Side-chain replacements in an antibody Fv against bacterial tRNA(adenine(34)) deaminase

The target is bacterial tRNA(adenine(34)) deaminase: MAAALAEAQTGFDEGGCPIGSVVVRGGEVIGRGRNRRVQEGDPIAHGEMDALRRAGRQTGYRDVTLYTTLSPCMMCAGTIVQFGIPRVVIGENATFGGNEEFLRSRGVEVVLADDPDCRALMERFIREKPALWAEDIAEAPPE

The starting Fv, numbered sequentially along its heavy (HC) and light (LC) chains: VH: QVQLVQSGAEVKKPGASVKVSCKAFGYTFTYYHIHWVRQAPGQGLEWVGWINPRNGYTNYAQKFQGRVTMTRDTSISTAYMELSRLRSDDTAVYYCARTNSYAFALAIWGQGTMVTVSS VL: DIQMTQSPSSVSASVGDRVTIACRASESLDFFLNWYQQRPGKAPQLLIYAISKLESGVPSRFSGSGSGTDFTLTINSLQPEDFATYYCQQSIQDYYTFGGGTKLEIK

Predicted starting complex, target first:
């Protein structure tokens, strides 16, 4: 979780959504990433997606655990299921959540760490940049 | 009540195979992995592997790779562990256990199935 | 694989004593360290998960502590039902490893 939180902090410092993720195999981080939607103008560059991209081409994911600072959105949850990732560790689901049941229904084991540092960083982002967060979750009001 | 109920004791000869069942009650069977853990008489706990009941994917301890097969039947909420080419040092109590959502800990255990391998 | 080392392998104690059991991992576990109690002739039972969280129904005389690679199970004011074998276990990897166990016997 600490490495995922460090990616989230980097994303915050860059002015983006502070959501970080790491892919771990056999105790080694094989990919790490962060939400780059704002920084790179890439609407699908969520932390989970970026971490999988940075891990590069893999022949399988049955032996990895995905750590992420915030509960996955439906896009990322679907990717987790598609690749058969067996285990997900979620930093917090207080600021965003709702896909844990979907993940479990597809055989993904889900642990909520309930990490106060992950929560505090997201709460700060939402407080300071509410419009950017609303965009990320498709709740931006019409102009 | 959430519980796991295992099949009865088995006595086998060396070279045979054994298949132990683990029936789940009181929860959605496909939502949690089932682990298998064994304990030889007077010895500690030894992890054998897990199965994901939703998709049938498995992960086996290196020691058992090639001799263990884990399967499930979702229609009757039952997991199975089959160990082949049995040796006398496979004599043990075999437990199934279910994980929880907190640290992937093994929160629910079956009662155990004694497998005795003797000539 | 991650090795889990428990010490001592056995301990004799009296009812009312304070007992401490150590567990050392070969690699950092984050919070993925769990403790199990196994009474003679019974299946193991989850006692503590995530280092220090008590499983439902576990008495408050049990506590867990530690970080990184070094962890401790403590039993305050030992009761007759606490005479059992205790195992630590790592769940940080997709494979599980148990400690060798600590047998707690009545003095």
């Amino acid at each position: 979780m600490a490495a995922a939180l460090a990616e989230a902090q980097t994303g915050f410092d860059e002015g983006g959504c502070p959501i970080g993720s790491v892919v771990v195999r056999g105790g080694e981080v094989i990919g790490r990433g962060r939400n780059r939607r704002v920084q790179e103008g890439d609407p699908i560059a969520h932390g989970e997606m970026d971490a999988l991209r940075r891990a590069g081409r893999q022949t399988g994911y049955r032996d990895v655990t995905l750590y992420t600072t915030l509960s996955p959105c439906m896009m990322c949850a679907g990717t987790i299921v598609q690749f058969g990732i067996p285990r997900v560790v979620i930093g917090e689901n207080a600021t965003f959540g709702g896909n844990e049941e979907f993940l479990r229904s597809r055989g993904v084991e889900v642990v909520l760490a309930d990490d106060p540092d992950c929560r505090a960083l997201m709460e700060r982002f939402i407080r300071e940049k509410p419009a950017l967060w609303a965009e990320d979750i498709a709740e931006a009001p019409p102009e | 009540q959430v519980q796991l109920v295992q099949s009865g004791a088995e006595v086998k000869k060396p070279g045979a195979s054994v298949k132990v069942s683990c029936k789940a009650f009181g929860y959605t069977f496909t939502y949690y992995h089932i682990h298998w853990v064994r304990q030889a008489p007077g010895q500690g706990l030894e992890w054998v592997g897990w199965i994901n009941p939703r998709n049938g994917y498995t992960n086996y301890a290196q020691k058992f790779q090639g001799r263990v097969t884990m399967t499930r039947d979702t229609s009757i909420s039952t997991a199975y562990m089959e160990l082949s080419r049995l040796r006398s040092d496979d004599t043990a109590v075999y437990y199934c256990a279910r994980t929880n959502s907190y640290a992937f800990a093994l929160a629910i255990w079956g009662q155990g199935t004694m497998v005795t391998v003797s000539s | 694989d991650i090795q889990m080392t428990q010490s001592p392998s056995s301990v004799s104690a009296s009812v009312g004593d304070r007992v401490t059991i150590a567990c050392r991992a070969s690699e950092s576990l984050d919070f993925f360290l769990n403790w199990y109690q196994q009474r003679p002739g019974k299946a193991p039972q989850l006692l503590i998960y995530a280092i220090s969280k008590l499983e439902s129904g576990v008495p408050s005389r049990f506590s867990g502590s530690g970080s990184g690679t070094d962890f401790t199970l403590t039993i305050n004011s030992l009761q007759p039902e606490d005479f059992a074998t205790y195992y630590c276990q790592q769940s940080i990897q997709d494979y599980y490893t148990f400690g060798g166990g600590t047998k707690l016997e009545i003095k």

All structures and effects on binding here are computed, not measured.

The first round makes HC N52S/T99K in the starting design. In CDR-H2, HC N52 hydrogen-bonds to the backbone of target G107, and in CDR-H3, HC T99 hydrogen-bonds to target E109. Do these replacements hurt predicted binding?

Yes, severely, so the start remains the parent. No reliable complex emerges. Serine may be too short and lysine too long to keep those bonds, but their effects cannot be separated.

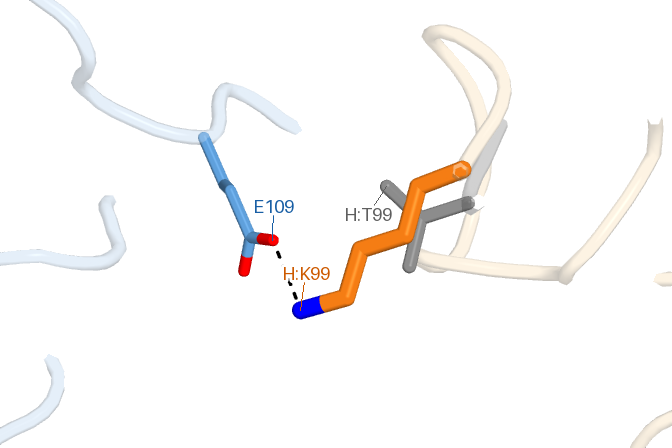
HC T99K beside target E109, with the old side chain gray, the new one orange and target residues blue. Each close-up shows one of several predicted models, with close polar atoms joined by dashes; the text goes by what most predictions agree on, which may be fewer bonds.

HC R54, in CDR-H2, hydrogen-bonds to the backbone of target S105 and lies against target R106 and G107. With HC R54Y, is predicted binding increased, decreased or unchanged?

Increased, and this variant becomes the parent. The tyrosine rests on target S105, R106 and G107, while HC H33 gains contact with target P86. A neutral ring probably suits this helix end because it covers the surface without repelling target R106.

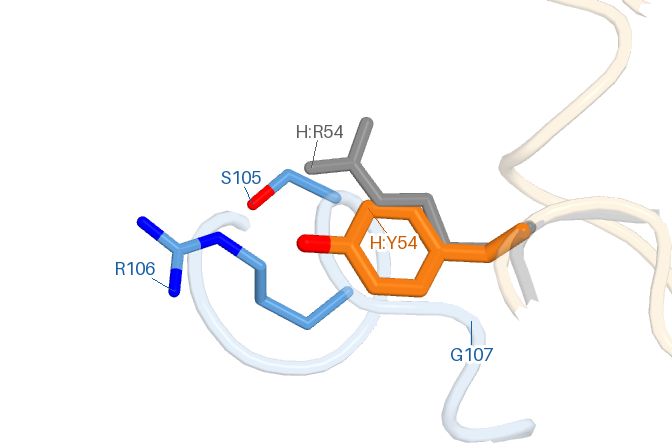
HC R54Y with target S105, R106 and G107.

HC F104, in CDR-H3, sits against target R87, V89, E109 and V111, while the backbone of LC S91, in CDR-L3, hydrogen-bonds to target R87. How does HC F104R/LC S91R affect the modelled bound state?

It is greatly destabilised, and the parent stays. The variant cannot be placed with confidence. Two added positive charges near target R87 and a pair of valines are plausibly a poor match.

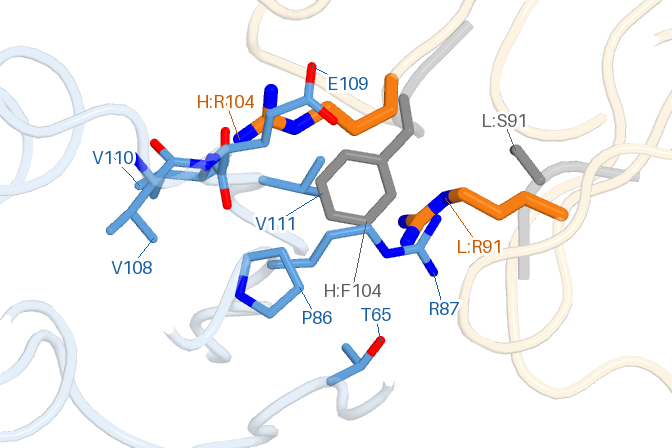
HC F104R/LC S91R laid onto the parent's pose, near target R87, E109 and V111.

HC H33D/F104L alters the same phenylalanine and a CDR-H1 histidine that touches target P86 and hydrogen-bonds to target G107 and E109. Is the expected effect on affinity positive, negative or null?

Strongly negative, so neither replacement is kept. There is no trustworthy structure to inspect, but aspartate could repel target E109, and leucine may cover the strands less fully than a ring.

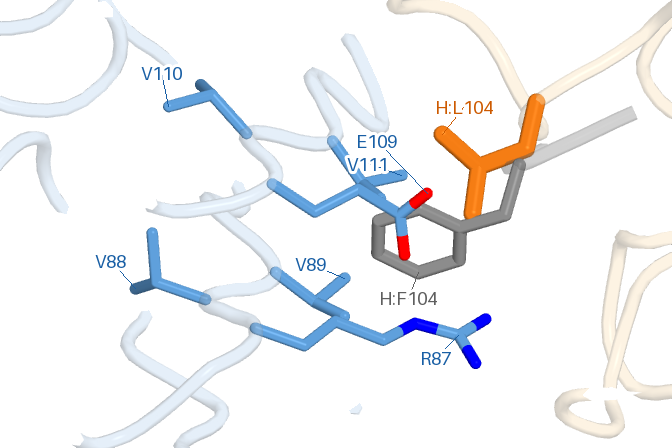
HC F104L with target R87, V89, E109 and V111.

HC Y32, in CDR-H1, only grazes target E109, whereas LC F32, in CDR-L1, rests on target Y67 and V89. Does HC Y32W/LC F32Y hurt computed binding?

Yes, badly, and the parent is retained. The model settles on no dependable arrangement. Both replacements stay aromatic but add bulk, suggesting that at least one site has little room to spare.

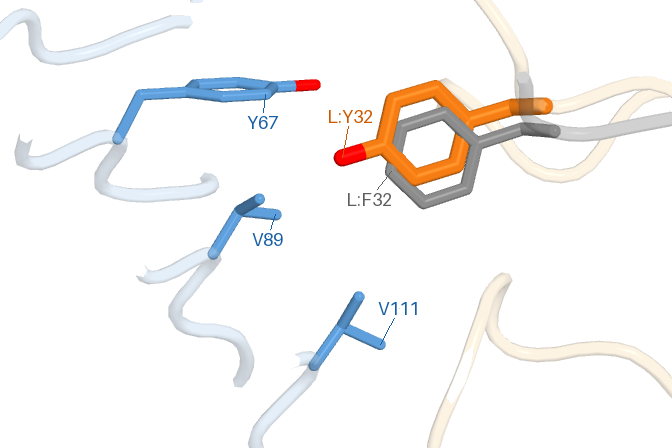
LC F32Y with target Y67, V89 and V111.

HC S101, in CDR-H3, makes only slight contact with target R104 and V110 through L112. How would you classify predicted binding after HC S101F: increased, decreased or unchanged?

Essentially unchanged, so the parent keeps its serine. The phenylalanine leans on target R104, but that contact apparently brings little net benefit.

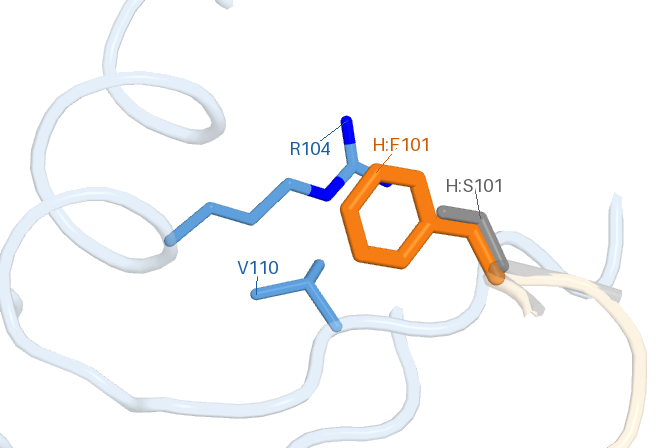
HC S101F with target R104 and V110.

In CDR-L3, LC Q93 touches target G26, hydrogen-bonds to the backbone of target G27 and bonds to target R87 through its own backbone. LC Y96 just brushes that arginine. What does LC Q93L/Y96Q do to the modelled bound state?

It destabilises it, and the pair is dropped. Leucine keeps the contacts with target G26 and R87 but cannot bond to G27, and LC Q96 has no lasting target contact. Either replacement could be responsible, the second perhaps by leaving the loop less supported.

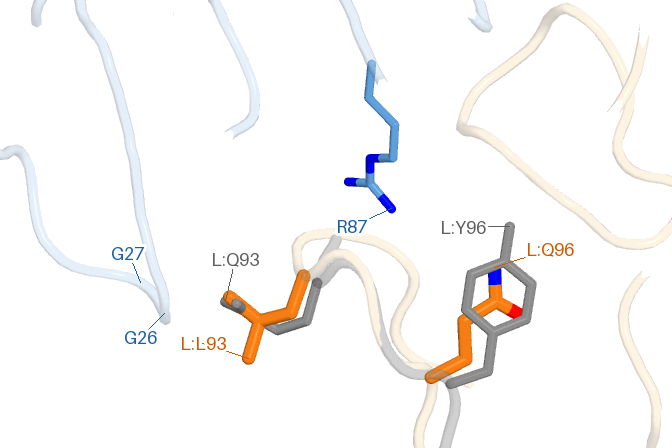
LC Q93L/Y96Q with target G26, G27 and R87.

HC Y57, in CDR-H2, lies against target R62, and LC S91 has its backbone bond to target R87. Is the effect of HC Y57Q/LC S91E on predicted affinity positive, negative or null?

Negative by a wide margin, leaving the parent in place. No credible binding geometry results. Glutamate might seem a good partner for arginine, but the existing bond uses the backbone, and a longer, charged side chain may not fit.

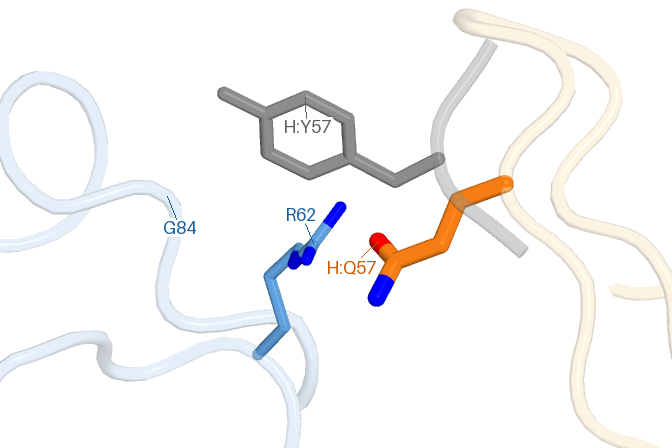
HC Y57Q with target R62 and G84.

HC Y57N/LC Q93S shortens both the tyrosine on target R62 and the glutamine beside target G26, G27 and R87. Does it hurt predicted binding?

No, it helps, and both replacements enter the parent. HC N57 only skims target R62 and G84, and LC S93 keeps just the backbone bond to target R87. Nearby, HC N59 gains a hydrogen bond to the backbone of target R62, while LC D94 bonds to that of target V64 and meets target R87. Smaller side chains may let these neighbours settle closer, though neither replacement can be credited alone.

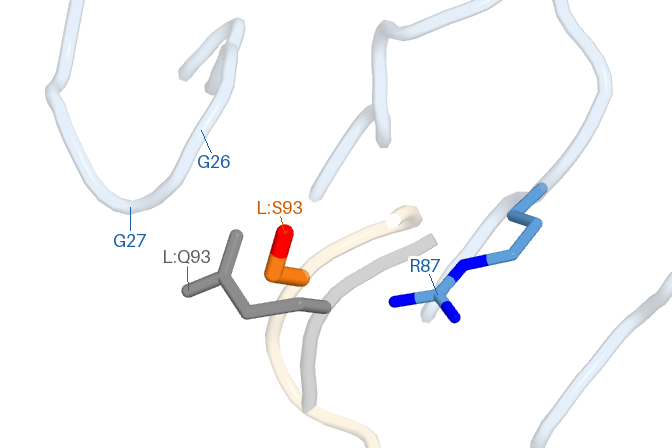
LC Q93S with target G26, G27 and R87.

HC Y54 covers target S105, R106 and G107, while HC Y102, in CDR-H3, hardly reaches target V111. Does HC Y54Q/Y102L leave computed binding increased, decreased or unchanged?

Decreased, so both tyrosines stay. Glutamine retains target R106 and G107 but loses S105, and leucine remains marginal at target V111. This fits a preference for a broad ring at HC 54, although the other replacement may contribute.

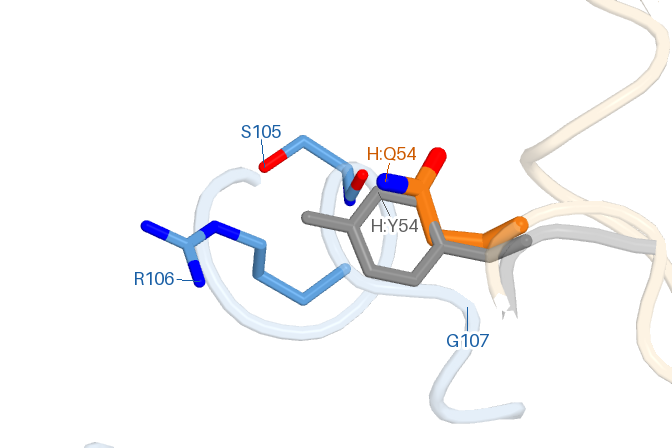
HC Y54Q with target S105, R106 and G107.

HC H33Y/LC F32V changes the histidine bonded to target G107 and E109 and the phenylalanine on target Y67 and V89. How would you characterise its impact on the modelled bound state?

The bound state is heavily destabilised, and the parent stands. The new contacts are too uncertain to read. Tyrosine may crowd the histidine's polar site, while valine may leave the hydrophobic patch underfilled.

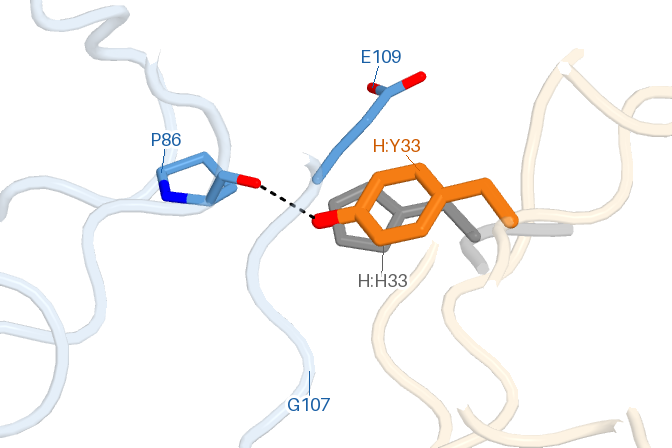
HC H33Y with target P86, G107 and E109.

In CDR-L3, the backbone of LC I92 bonds to target R87. LC D94 forms a salt bridge with that arginine, touches target D63 and bonds to the backbone of target V64. Is the expected effect of LC I92F/D94V on affinity positive, negative or null?

Positive, giving a new parent. Phenylalanine keeps the backbone bond and adds contact with target G27. Valine gives up the salt bridge and hydrogen bond but still lies against target D63 and R87. Extra packing, or removing an acid beside target D63, may outweigh those losses.

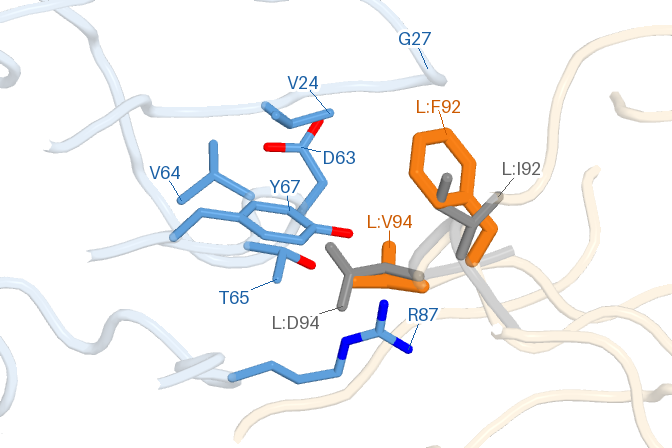
LC I92F/D94V with target G27, D63, V64 and R87.

HC H33 and HC T99 both hydrogen-bond to target E109, and the histidine also bonds to the backbone of target G107. Does HC H33F/T99H hurt predicted binding?

Yes, greatly, and the parent is unchanged. HC H99 still bonds to target E109. HC F33 preserves the packing and its backbone bond but loses the side-chain bonds to target G107 and E109, and HC Y54 loses a bond to target R106. The missing histidine nitrogens are a likely cause, though this round does not isolate them.

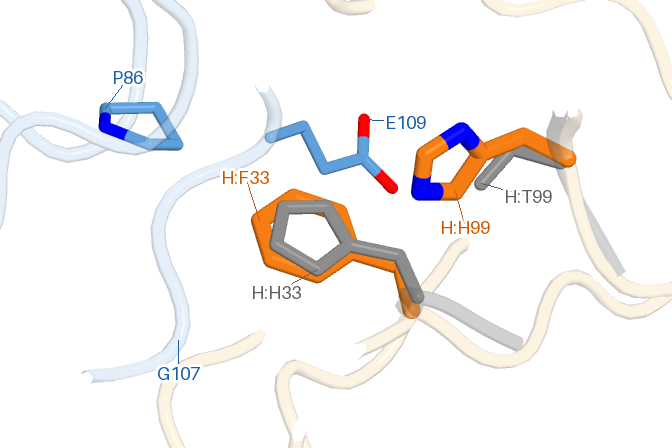
HC H33F/T99H with target P86, G107 and E109.

HC W50, in CDR-H2, rests on target P86, and LC D30, in CDR-L1, lightly contacts target M1 and Y67. Would you class predicted binding after HC W50I/LC D30F as increased, decreased or unchanged?

About unchanged, and the pair is not carried forward. Isoleucine makes no persistent target contact, while phenylalanine settles against target M1 and Y67, and HC N59 against target R62. Gains and losses may cancel.

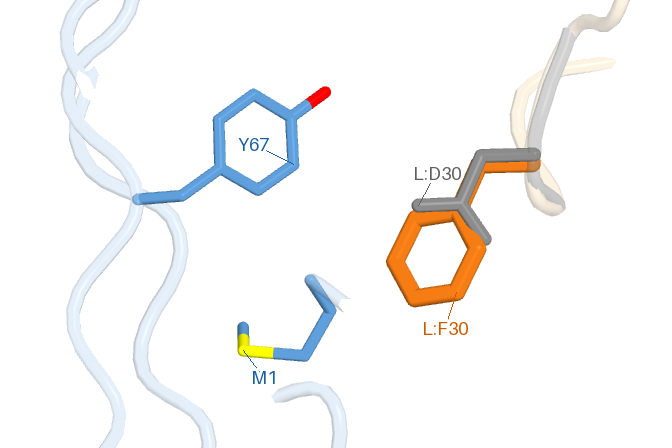
LC D30F with target M1 and Y67.

LC Y95, in CDR-L3, lies against target D63. What is the impact of LC Y95P on the computed bound state?

It is destabilised, so tyrosine is kept. Proline loses that contact, and LC S93 and LC V94 lose their hold on target R87, although the serine now touches target G26. Proline's constrained backbone probably reshapes the loop.

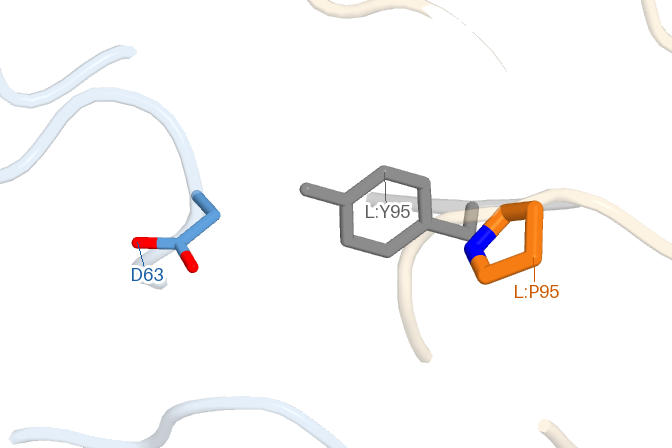
LC Y95P with target D63.

HC Y31, in CDR-H1, hydrogen-bonds to target E101 and lies along the target helix at E101, R104 and S105. Is the effect of HC Y31R on predicted affinity positive, negative or null?

Roughly null, and the parent stays. Arginine forms a salt bridge with target E101 and still touches R104, but neither it nor HC Y54 now rests on target S105. The charge pair may simply offset the lost packing.

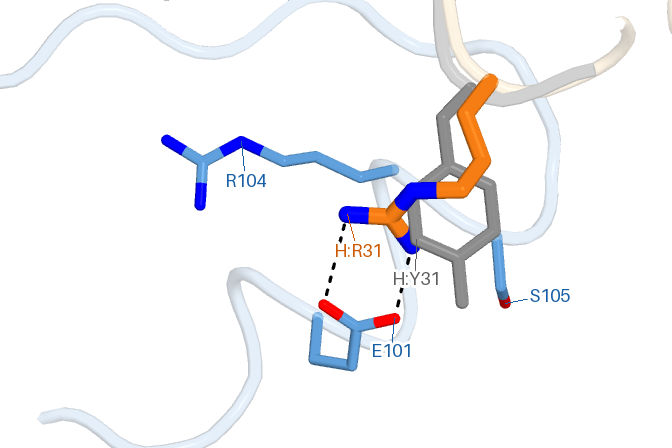
HC Y31R with target E101, R104 and S105.

The best design of the series carries HC R54Y/Y57N and LC I92F/Q93S/D94V. Its interface is modelled with confidence, and it is predicted to bind far better than the start.

Its sequence: VH: QVQLVQSGAEVKKPGASVKVSCKAFGYTFTYYHIHWVRQAPGQGLEWVGWINPYNGNTNYAQKFQGRVTMTRDTSISTAYMELSRLRSDDTAVYYCARTNSYAFALAIWGQGTMVTVSS VL: DIQMTQSPSSVSASVGDRVTIACRASESLDFFLNWYQQRPGKAPQLLIYAISKLESGVPSRFSGSGSGTDFTLTINSLQPEDFATYYCQQSFSVYYTFGGGTKLEIK

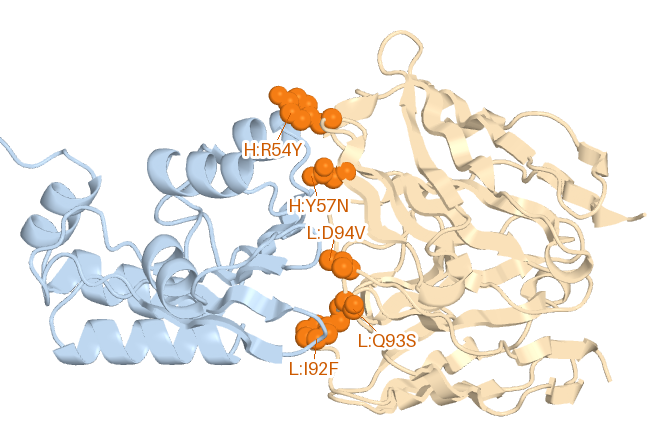
The whole final complex, with the target pale blue, the binder pale orange and side chains that differ from the start as orange spheres.

Against this target, the predictions favor a polar core in which HC H33, N52 and T99 hydrogen-bond to target G107 and E109, beside phenylalanines at HC 104, LC 31 and LC 32 covering the patch around target V89 and V111. Every variant altering this core fared far worse, though each carried two replacements and LC 31 was never varied. Target R87 is held by the backbone of LC 91 to 93.

Around the core, the predictions favor a neutral aromatic at HC 54, small polar residues at HC 57 and LC 93 together, and the hydrophobic pair LC F92 and V94. They allow tyrosine or arginine at HC 31, and serine or phenylalanine at HC 101. They argue against positive charge facing target R106, proline at LC 95 and, less certainly, charged side chains at LC 91 or within the core.